Minibinder variants against a putative bacterial aconitase subunit 2

The target is putative aconitase subunit 2 from bacteria, or possibly one domain of it: MITLRGRTVVRGVVEGEALVSHETISGWGGIDPATGTIIERRHELCGVCFTGKILVFPGAKGSSGWSGFFQSTRLLGTAPAGMIFTVTTTKAALGAVVTRVPTLSDLDQDPVAVIRTGDHLRLDADRGIVEITRG

The starting design is a 77-residue minibinder: NNLREARQIQKDIPELKVLAKIDRKESVDLMLAYGRRTGIDPDEFKREVQDFIRTHKMMPRMIIRNMRARVKRLLAQ

The site spans two helical stretches of the target and their neighboring loops. One side presents nonpolar Ala93, Leu94, Val97 and Val98, bordered by Thr90, Lys91 and Arg100. The other runs from Ser64 and Gly65 through Gly68, Phe69 and Gln71 to Leu75 and Leu76, with Trp28 nearby. The binder covers this surface with its first two helices. All structures and outcomes here are computed, so the rankings reflect predicted interface quality and no measured affinity. Each candidate is made from the working design, the best so far, and compared with it.

The first candidate, R54L, scores about level with the starting design, which stays in place. Binder Arg54, on helix 2, only grazes target Ser64, and leucine finds no lasting contact, so little changes at the interface.

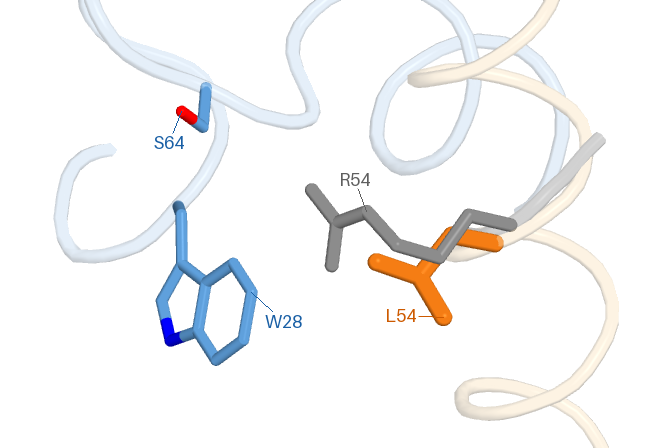
R54L beside target Trp28 and Ser64, with the old side chain in gray, the new one in orange and target residues in blue. Throughout, dashed lines are the polar contacts of just the one model drawn; the text follows the consensus of the predictions, so the two can differ.

S27D with F52L scores far below the working design. Binder Phe52 lies against target Ser67, Gly68, Gln71 and Val98, while the smaller leucine reaches only Ser67 and Gln71. On helix 1, Ser27 hydrogen-bonds to target Arg100; aspartate instead forms salt bridges with target Arg74 and Arg100 and bonds to Gln71, while binder Asp23 loses its hold on Gln71, Arg74 and Leu75. Either the lost ring or competition between neighboring carboxylates could be responsible.

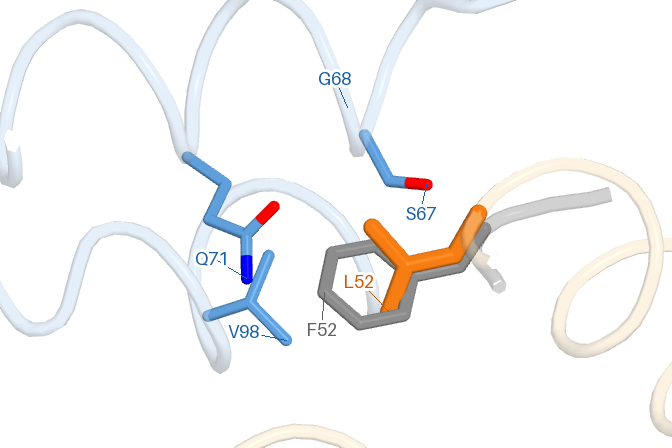
F52L with target Ser67, Gly68, Gln71 and Val98.

Combining E26M and L30F is expected to hurt greatly. Both original binder residues meet target Arg100, Glu26 through a salt bridge and Leu30 through packing. The candidate cannot be placed reliably on the target, so its contacts are unknown. Removing a charge partner while adding bulk beside the same arginine is a plausible cause.

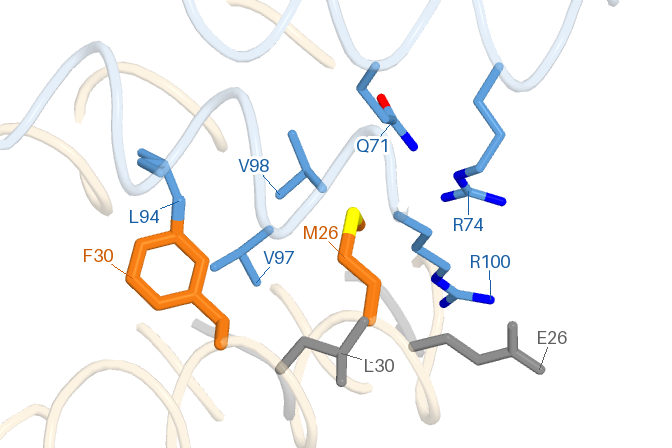
E26M and L30F near target Gln71, Arg74, Leu94, Val97, Val98 and Arg100.

The candidate carrying E48K and R54N scores far below the working design, and its position on the target is uncertain. Binder Glu48 normally pairs with target Lys91 and rests against Thr90 and Leu94, so lysine would bring like charges together. Since binder position 54 accepts leucine, the charge reversal is the likelier cause, though it is not tested alone.

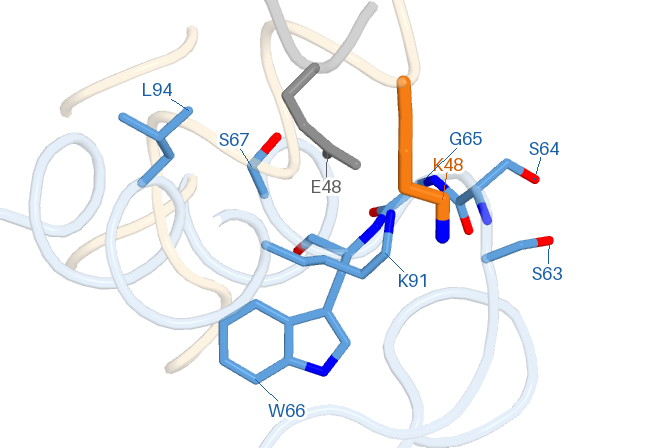
E48K, laid onto the earlier design's pose, with target residues including Ser64, Lys91 and Leu94.

Y34D on its own is expected to hurt by a wide margin. Binder Tyr34, on helix 1, covers target Ala93, Leu94 and Val97, whereas aspartate only brushes Val97. The binder shifts, and its Phe52 and Thr55 lose target Ser67 and Gly65 respectively. A short, charged side chain appears to be a poor substitute for a ring that shields this nonpolar patch from water.

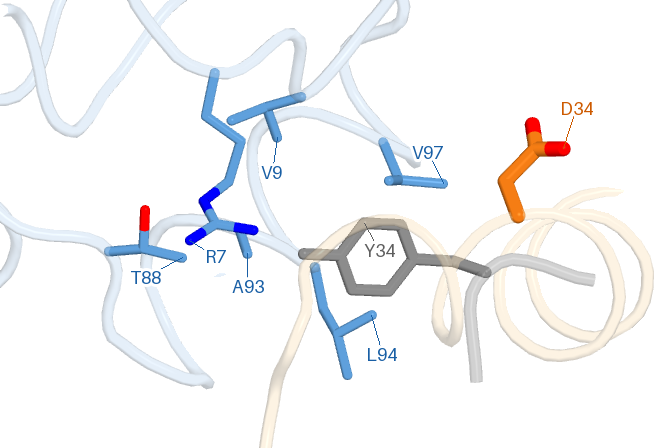
Y34D with target residues including Ala93, Leu94 and Val97.

Together, I40Y and D51S score below the working design. Tyrosine in the binder's loop touches target Thr90 as Ile40 does, and serine keeps Asp51's contact with target Ser64 and its hydrogen bond to the Gly65 backbone. The contacts do not explain the drop.

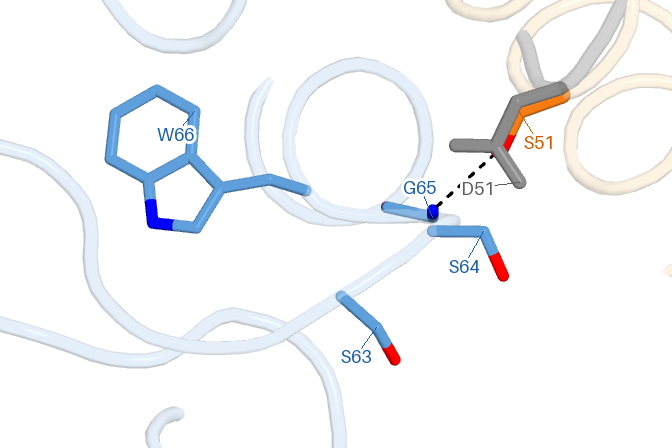
D51S beside target Ser63, Ser64, Gly65 and Trp66.

F45L with M59I scores above the working design, and both mutations are carried forward. On helix 2, Leu45 meets target Leu94 as phenylalanine did, while Ile59 keeps methionine's contact with target Phe69 and adds Ser72. Binder Leu16 also gains target Leu75 and binder Thr55 gains Trp28, although the binder's Asp23 and Glu48 lose Arg74 and Thr90 respectively. The branched side chains may let the helices settle more snugly, but neither mutation can be credited alone.

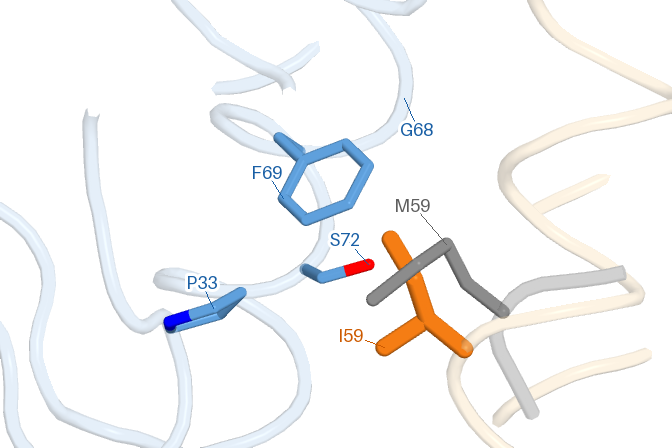
M59I with target Pro33, Gly68, Phe69 and Ser72.

A large fall in score follows E44Q with L45A, and no dependable binding arrangement emerges. In the working design, binder Glu44 hydrogen-bonds to target Thr90 and binder Leu45 touches target Leu94. Glutamine can still form hydrogen bonds, while alanine gives up most of leucine's bulk, so lost packing is a reasonable but unproven explanation.

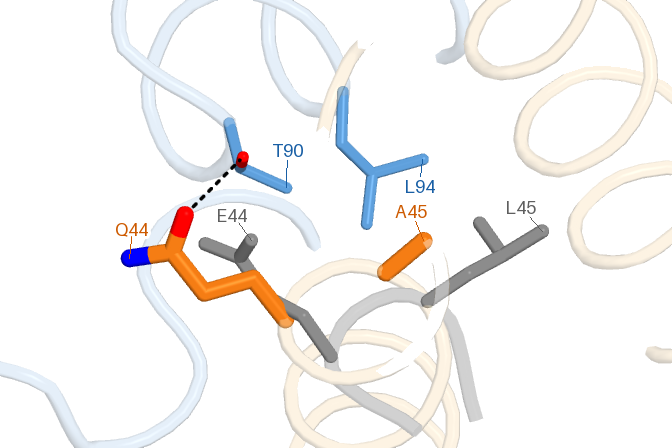
E44Q and L45A beside target Thr90 and Leu94.

L30W is expected to hurt. Binder Leu30 lies along target Arg100, but tryptophan meets target Val9 and Val97 instead. Binder Glu26 and Ser27 lose their polar links to Arg100, and binder Asp23 loses its bond to target Gln71. In this candidate, the new packing seems not to repay the disrupted polar network.

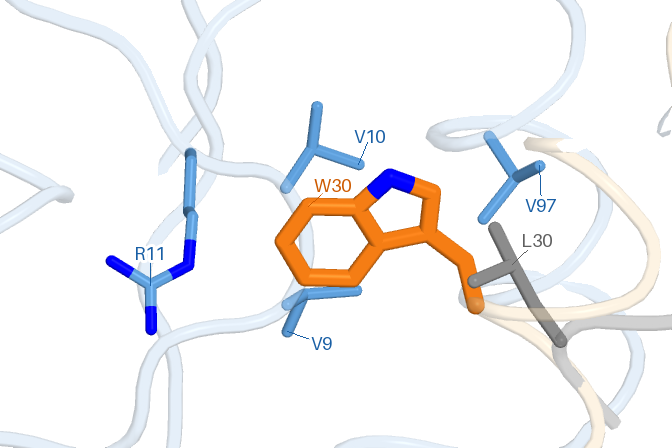
L30W, with the old binder laid onto the new pose, near target Val9, Val10, Arg11 and Val97.

L19K is expected to help and joins the working design. Binder Leu19, on helix 1, scarcely reaches target Leu75. Lysine lies against that residue and hydrogen-bonds to its backbone, and binder Asp23 gains packing against target Gln71. Lysine probably suits this edge because it offers both a nonpolar stem and a tip that can donate to a carbonyl.

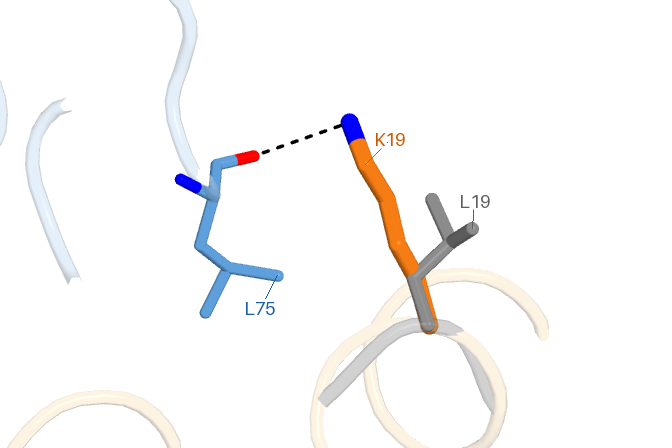
L19K beside target Leu75.

D51Q with R54I leaves the score about unchanged and is not kept. Binder Gln51 still touches target Ser64 but lacks aspartate's bond to the Gly65 backbone, and Ile54 gives up arginine's faint contacts with target Trp28 and Ser64. These interactions appear dispensable here.

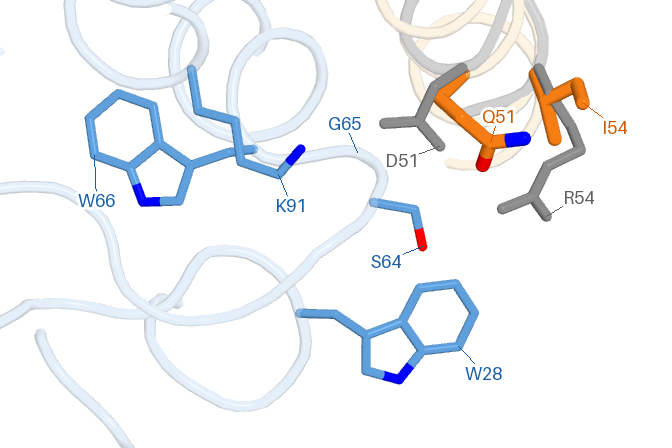
D51Q and R54I with target Trp28, Ser64, Gly65, Trp66 and Lys91.

The pairing of K19Q and H56Q scores on a par with the working design, which is retained. Binder Gln19 stays against target Leu75 without lysine's backbone bond, suggesting that the bond is not essential. Binder Gln56 preserves histidine's hydrogen bond to target Gln71, though not its packing.

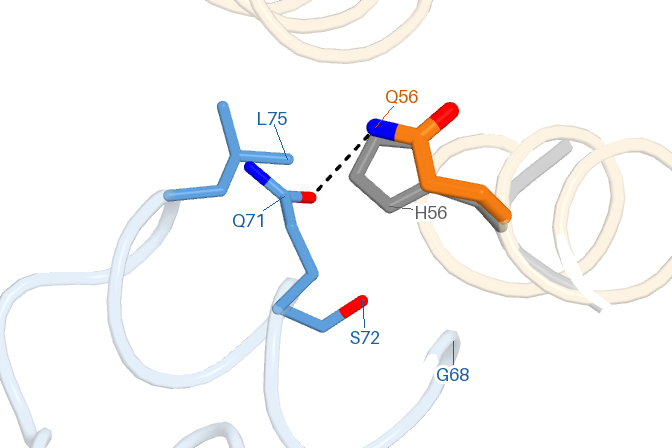
H56Q with target Gly68, Gln71, Ser72 and Leu75.

D23N is expected neither to help nor to hurt, and is set aside. Like aspartate, binder Asn23 touches and hydrogen-bonds to target Gln71. It adds target Leu75 and no longer makes the backbone hydrogen bond with Arg100. A negative charge seems unnecessary at this position.

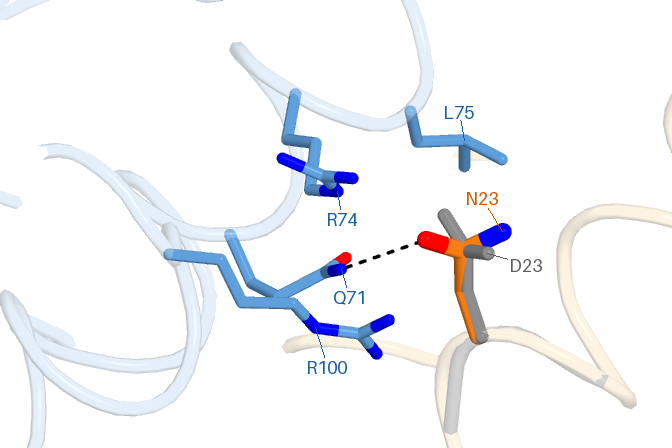
D23N with target Gln71, Arg74, Leu75 and Arg100.

L30W, now with E44T, scores about the same as the working design, and neither mutation is adopted. This time binder Trp30 stays against target Arg100, as leucine does, while binder Thr44 loses glutamate's hydrogen bond and only skims target Thr90. Tryptophan may be tolerable when the Arg100 contacts survive. Whether E44T or the binder's Lys19 accounts for the different placement is unresolved.

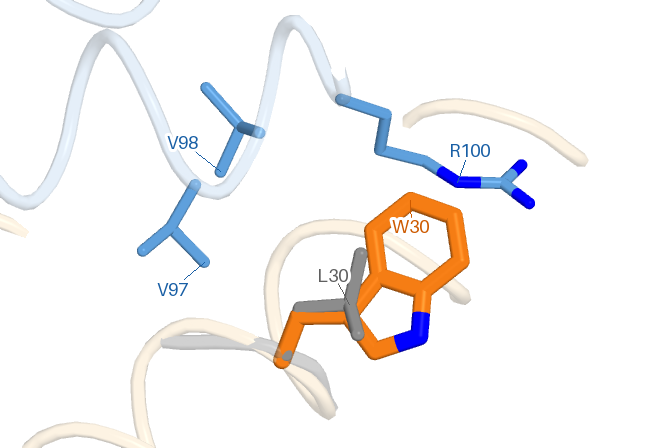
L30W beside target Val97, Val98 and Arg100.

With L16P and M58Q, the candidate scores below the working design. Binder Leu16 touches target Leu75, and binder Met58 touches target Trp28 and Phe69; neither replacement holds a contact. Binder Lys19 also loses Leu75, while binder Asp23 gains salt bridges to target Arg74 and Arg100. Proline may distort helix 1, and glutamine may suit the aromatic patch less well than methionine.

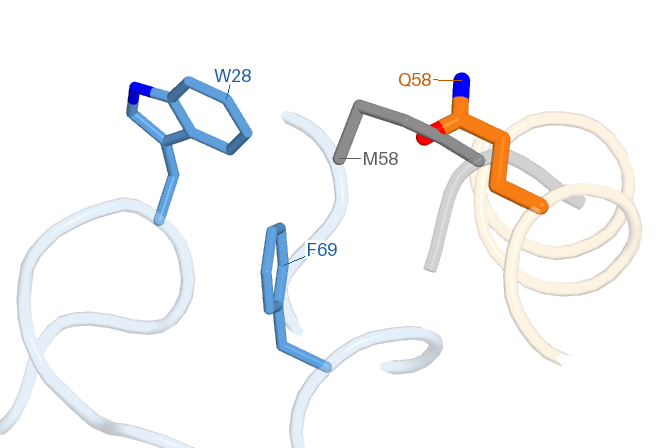
M58Q beside target Trp28 and Phe69.

K19R with I40V makes no clear difference to the score, so the working design stands. Binder Arg19 keeps lysine's bond to the target Leu75 backbone but loses the packing, while Val40 sits more firmly against target Thr90 than isoleucine does. These changes may be minor or may offset each other.

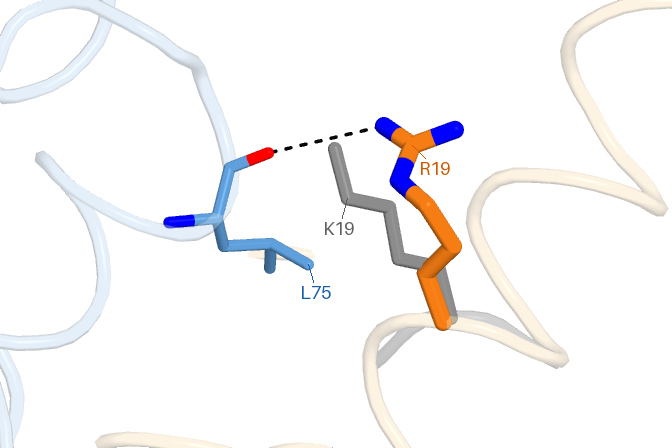
K19R beside target Leu75.

T55I with I63T scores above the working design and replaces it. Binder Thr55 at this stage rests only on target Gly65, whereas isoleucine spans Trp28, Gly65, Gly68 and Phe69. Binder Thr63 largely gives up isoleucine's contact with target Leu76, and binder Asp51 moves its hydrogen bond from target Gly65 to Ser64. Glycines leave room for a nonpolar side chain to approach the backbone and nearby rings, so position 55 is the likelier source of the gain, though the pair does not isolate it.

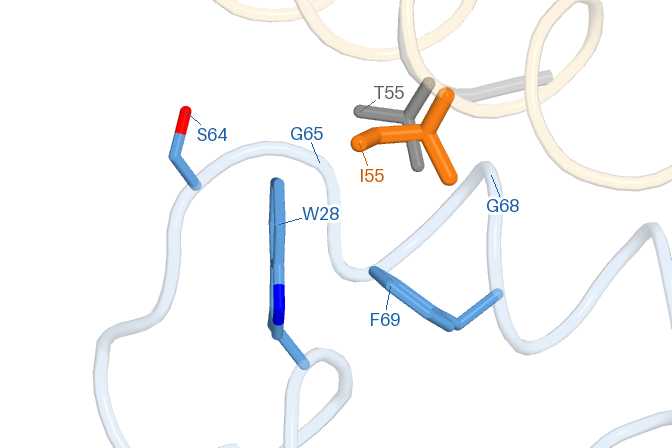
T55I with target Trp28, Ser64, Gly65, Gly68 and Phe69.

The score holds roughly steady with I40M and E44V, which are not carried forward. Binder Met40 lies against target Thr90 and Leu94, where isoleucine only grazes Thr90. However, Val44 lacks glutamate's bond to Thr90, and binder Leu45 loses Leu94. Contact appears to be redistributed with no net benefit.

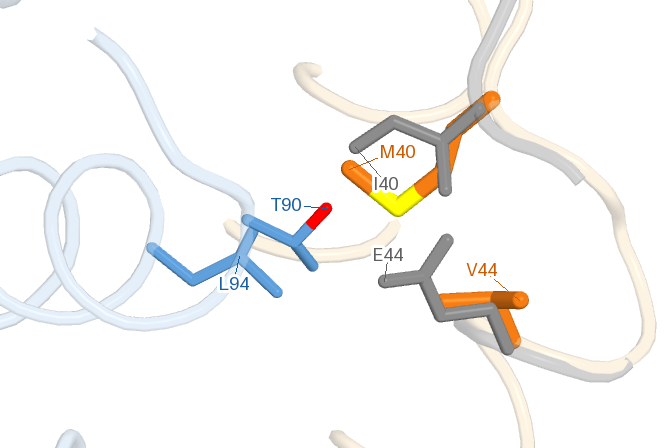
I40M and E44V beside target Thr90 and Leu94.

I55N is expected to hurt, so isoleucine stays. Binder Asn55 keeps target Gly65 and Phe69 but loses Trp28 and Gly68. Nearby contacts rearrange, with binder Met58 reaching target Phe69 and binder Ile59 reaching target Pro33, without making up the difference. This single mutation supports the inference that the patch prefers a nonpolar side chain.

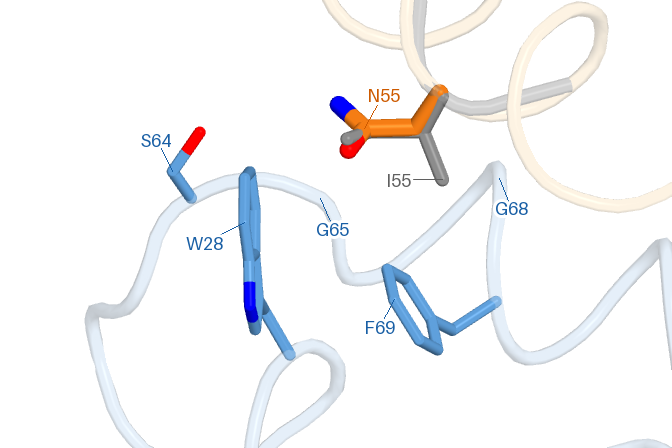
I55N with target Trp28, Ser64, Gly65, Gly68 and Phe69.

The best design overall carries L19K, F45L, T55I, M59I and I63T. It scores far above the starting design, and its interface is predicted with confidence. Its sequence is: NNLREARQIQKDIPELKVKAKIDRKESVDLMLAYGRRTGIDPDELKREVQDFIRIHKMIPRMTIRNMRARVKRLLAQ

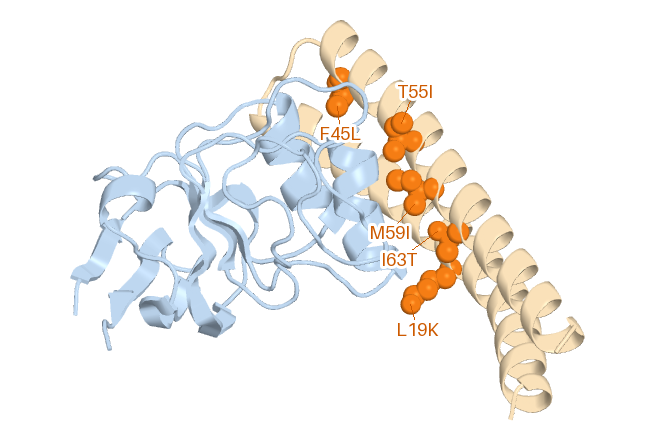
The whole final complex, with the target in pale blue, the binder in pale orange and side chains that differ from the start as orange spheres.

The predictions favor a binder that covers both nonpolar faces of this site. Over target Ala93, Leu94, Val97 and Val98, that means a large side chain such as the binder's Tyr34, accompanied by Met31 and Leu45. Over target Trp28, Gly65, Gly68 and Phe69, it means aromatic Phe52 and nonpolar Ile55, Met58 and Ile59 on the binder. Target Leu75 is well served by binder Leu16 and a long, polar-tipped residue at 19. Single mutations support the preferences at 19, 34 and 55, while the others rest on paired mutations or modelled contacts alone.

Around this packing, the predictions favor keeping binder Glu48 opposite target Lys91, binder Glu26, Ser27 and Leu30 around target Arg100, and hydrogen-bonding side chains at binder positions 23 and 56 for target Gln71. Binder positions 40, 44, 51 and 54 each accept some substitutions without a clear gain. The changes to avoid are aspartate at 34, asparagine at 55 and bulk at 30 that disturbs the Arg100 contacts. On the less certain evidence of pairs, the predictions also disfavor a positive charge at 48, alanine at 45, proline at 16, glutamine at 58, and aspartate at 27 combined with loss of the ring at 52.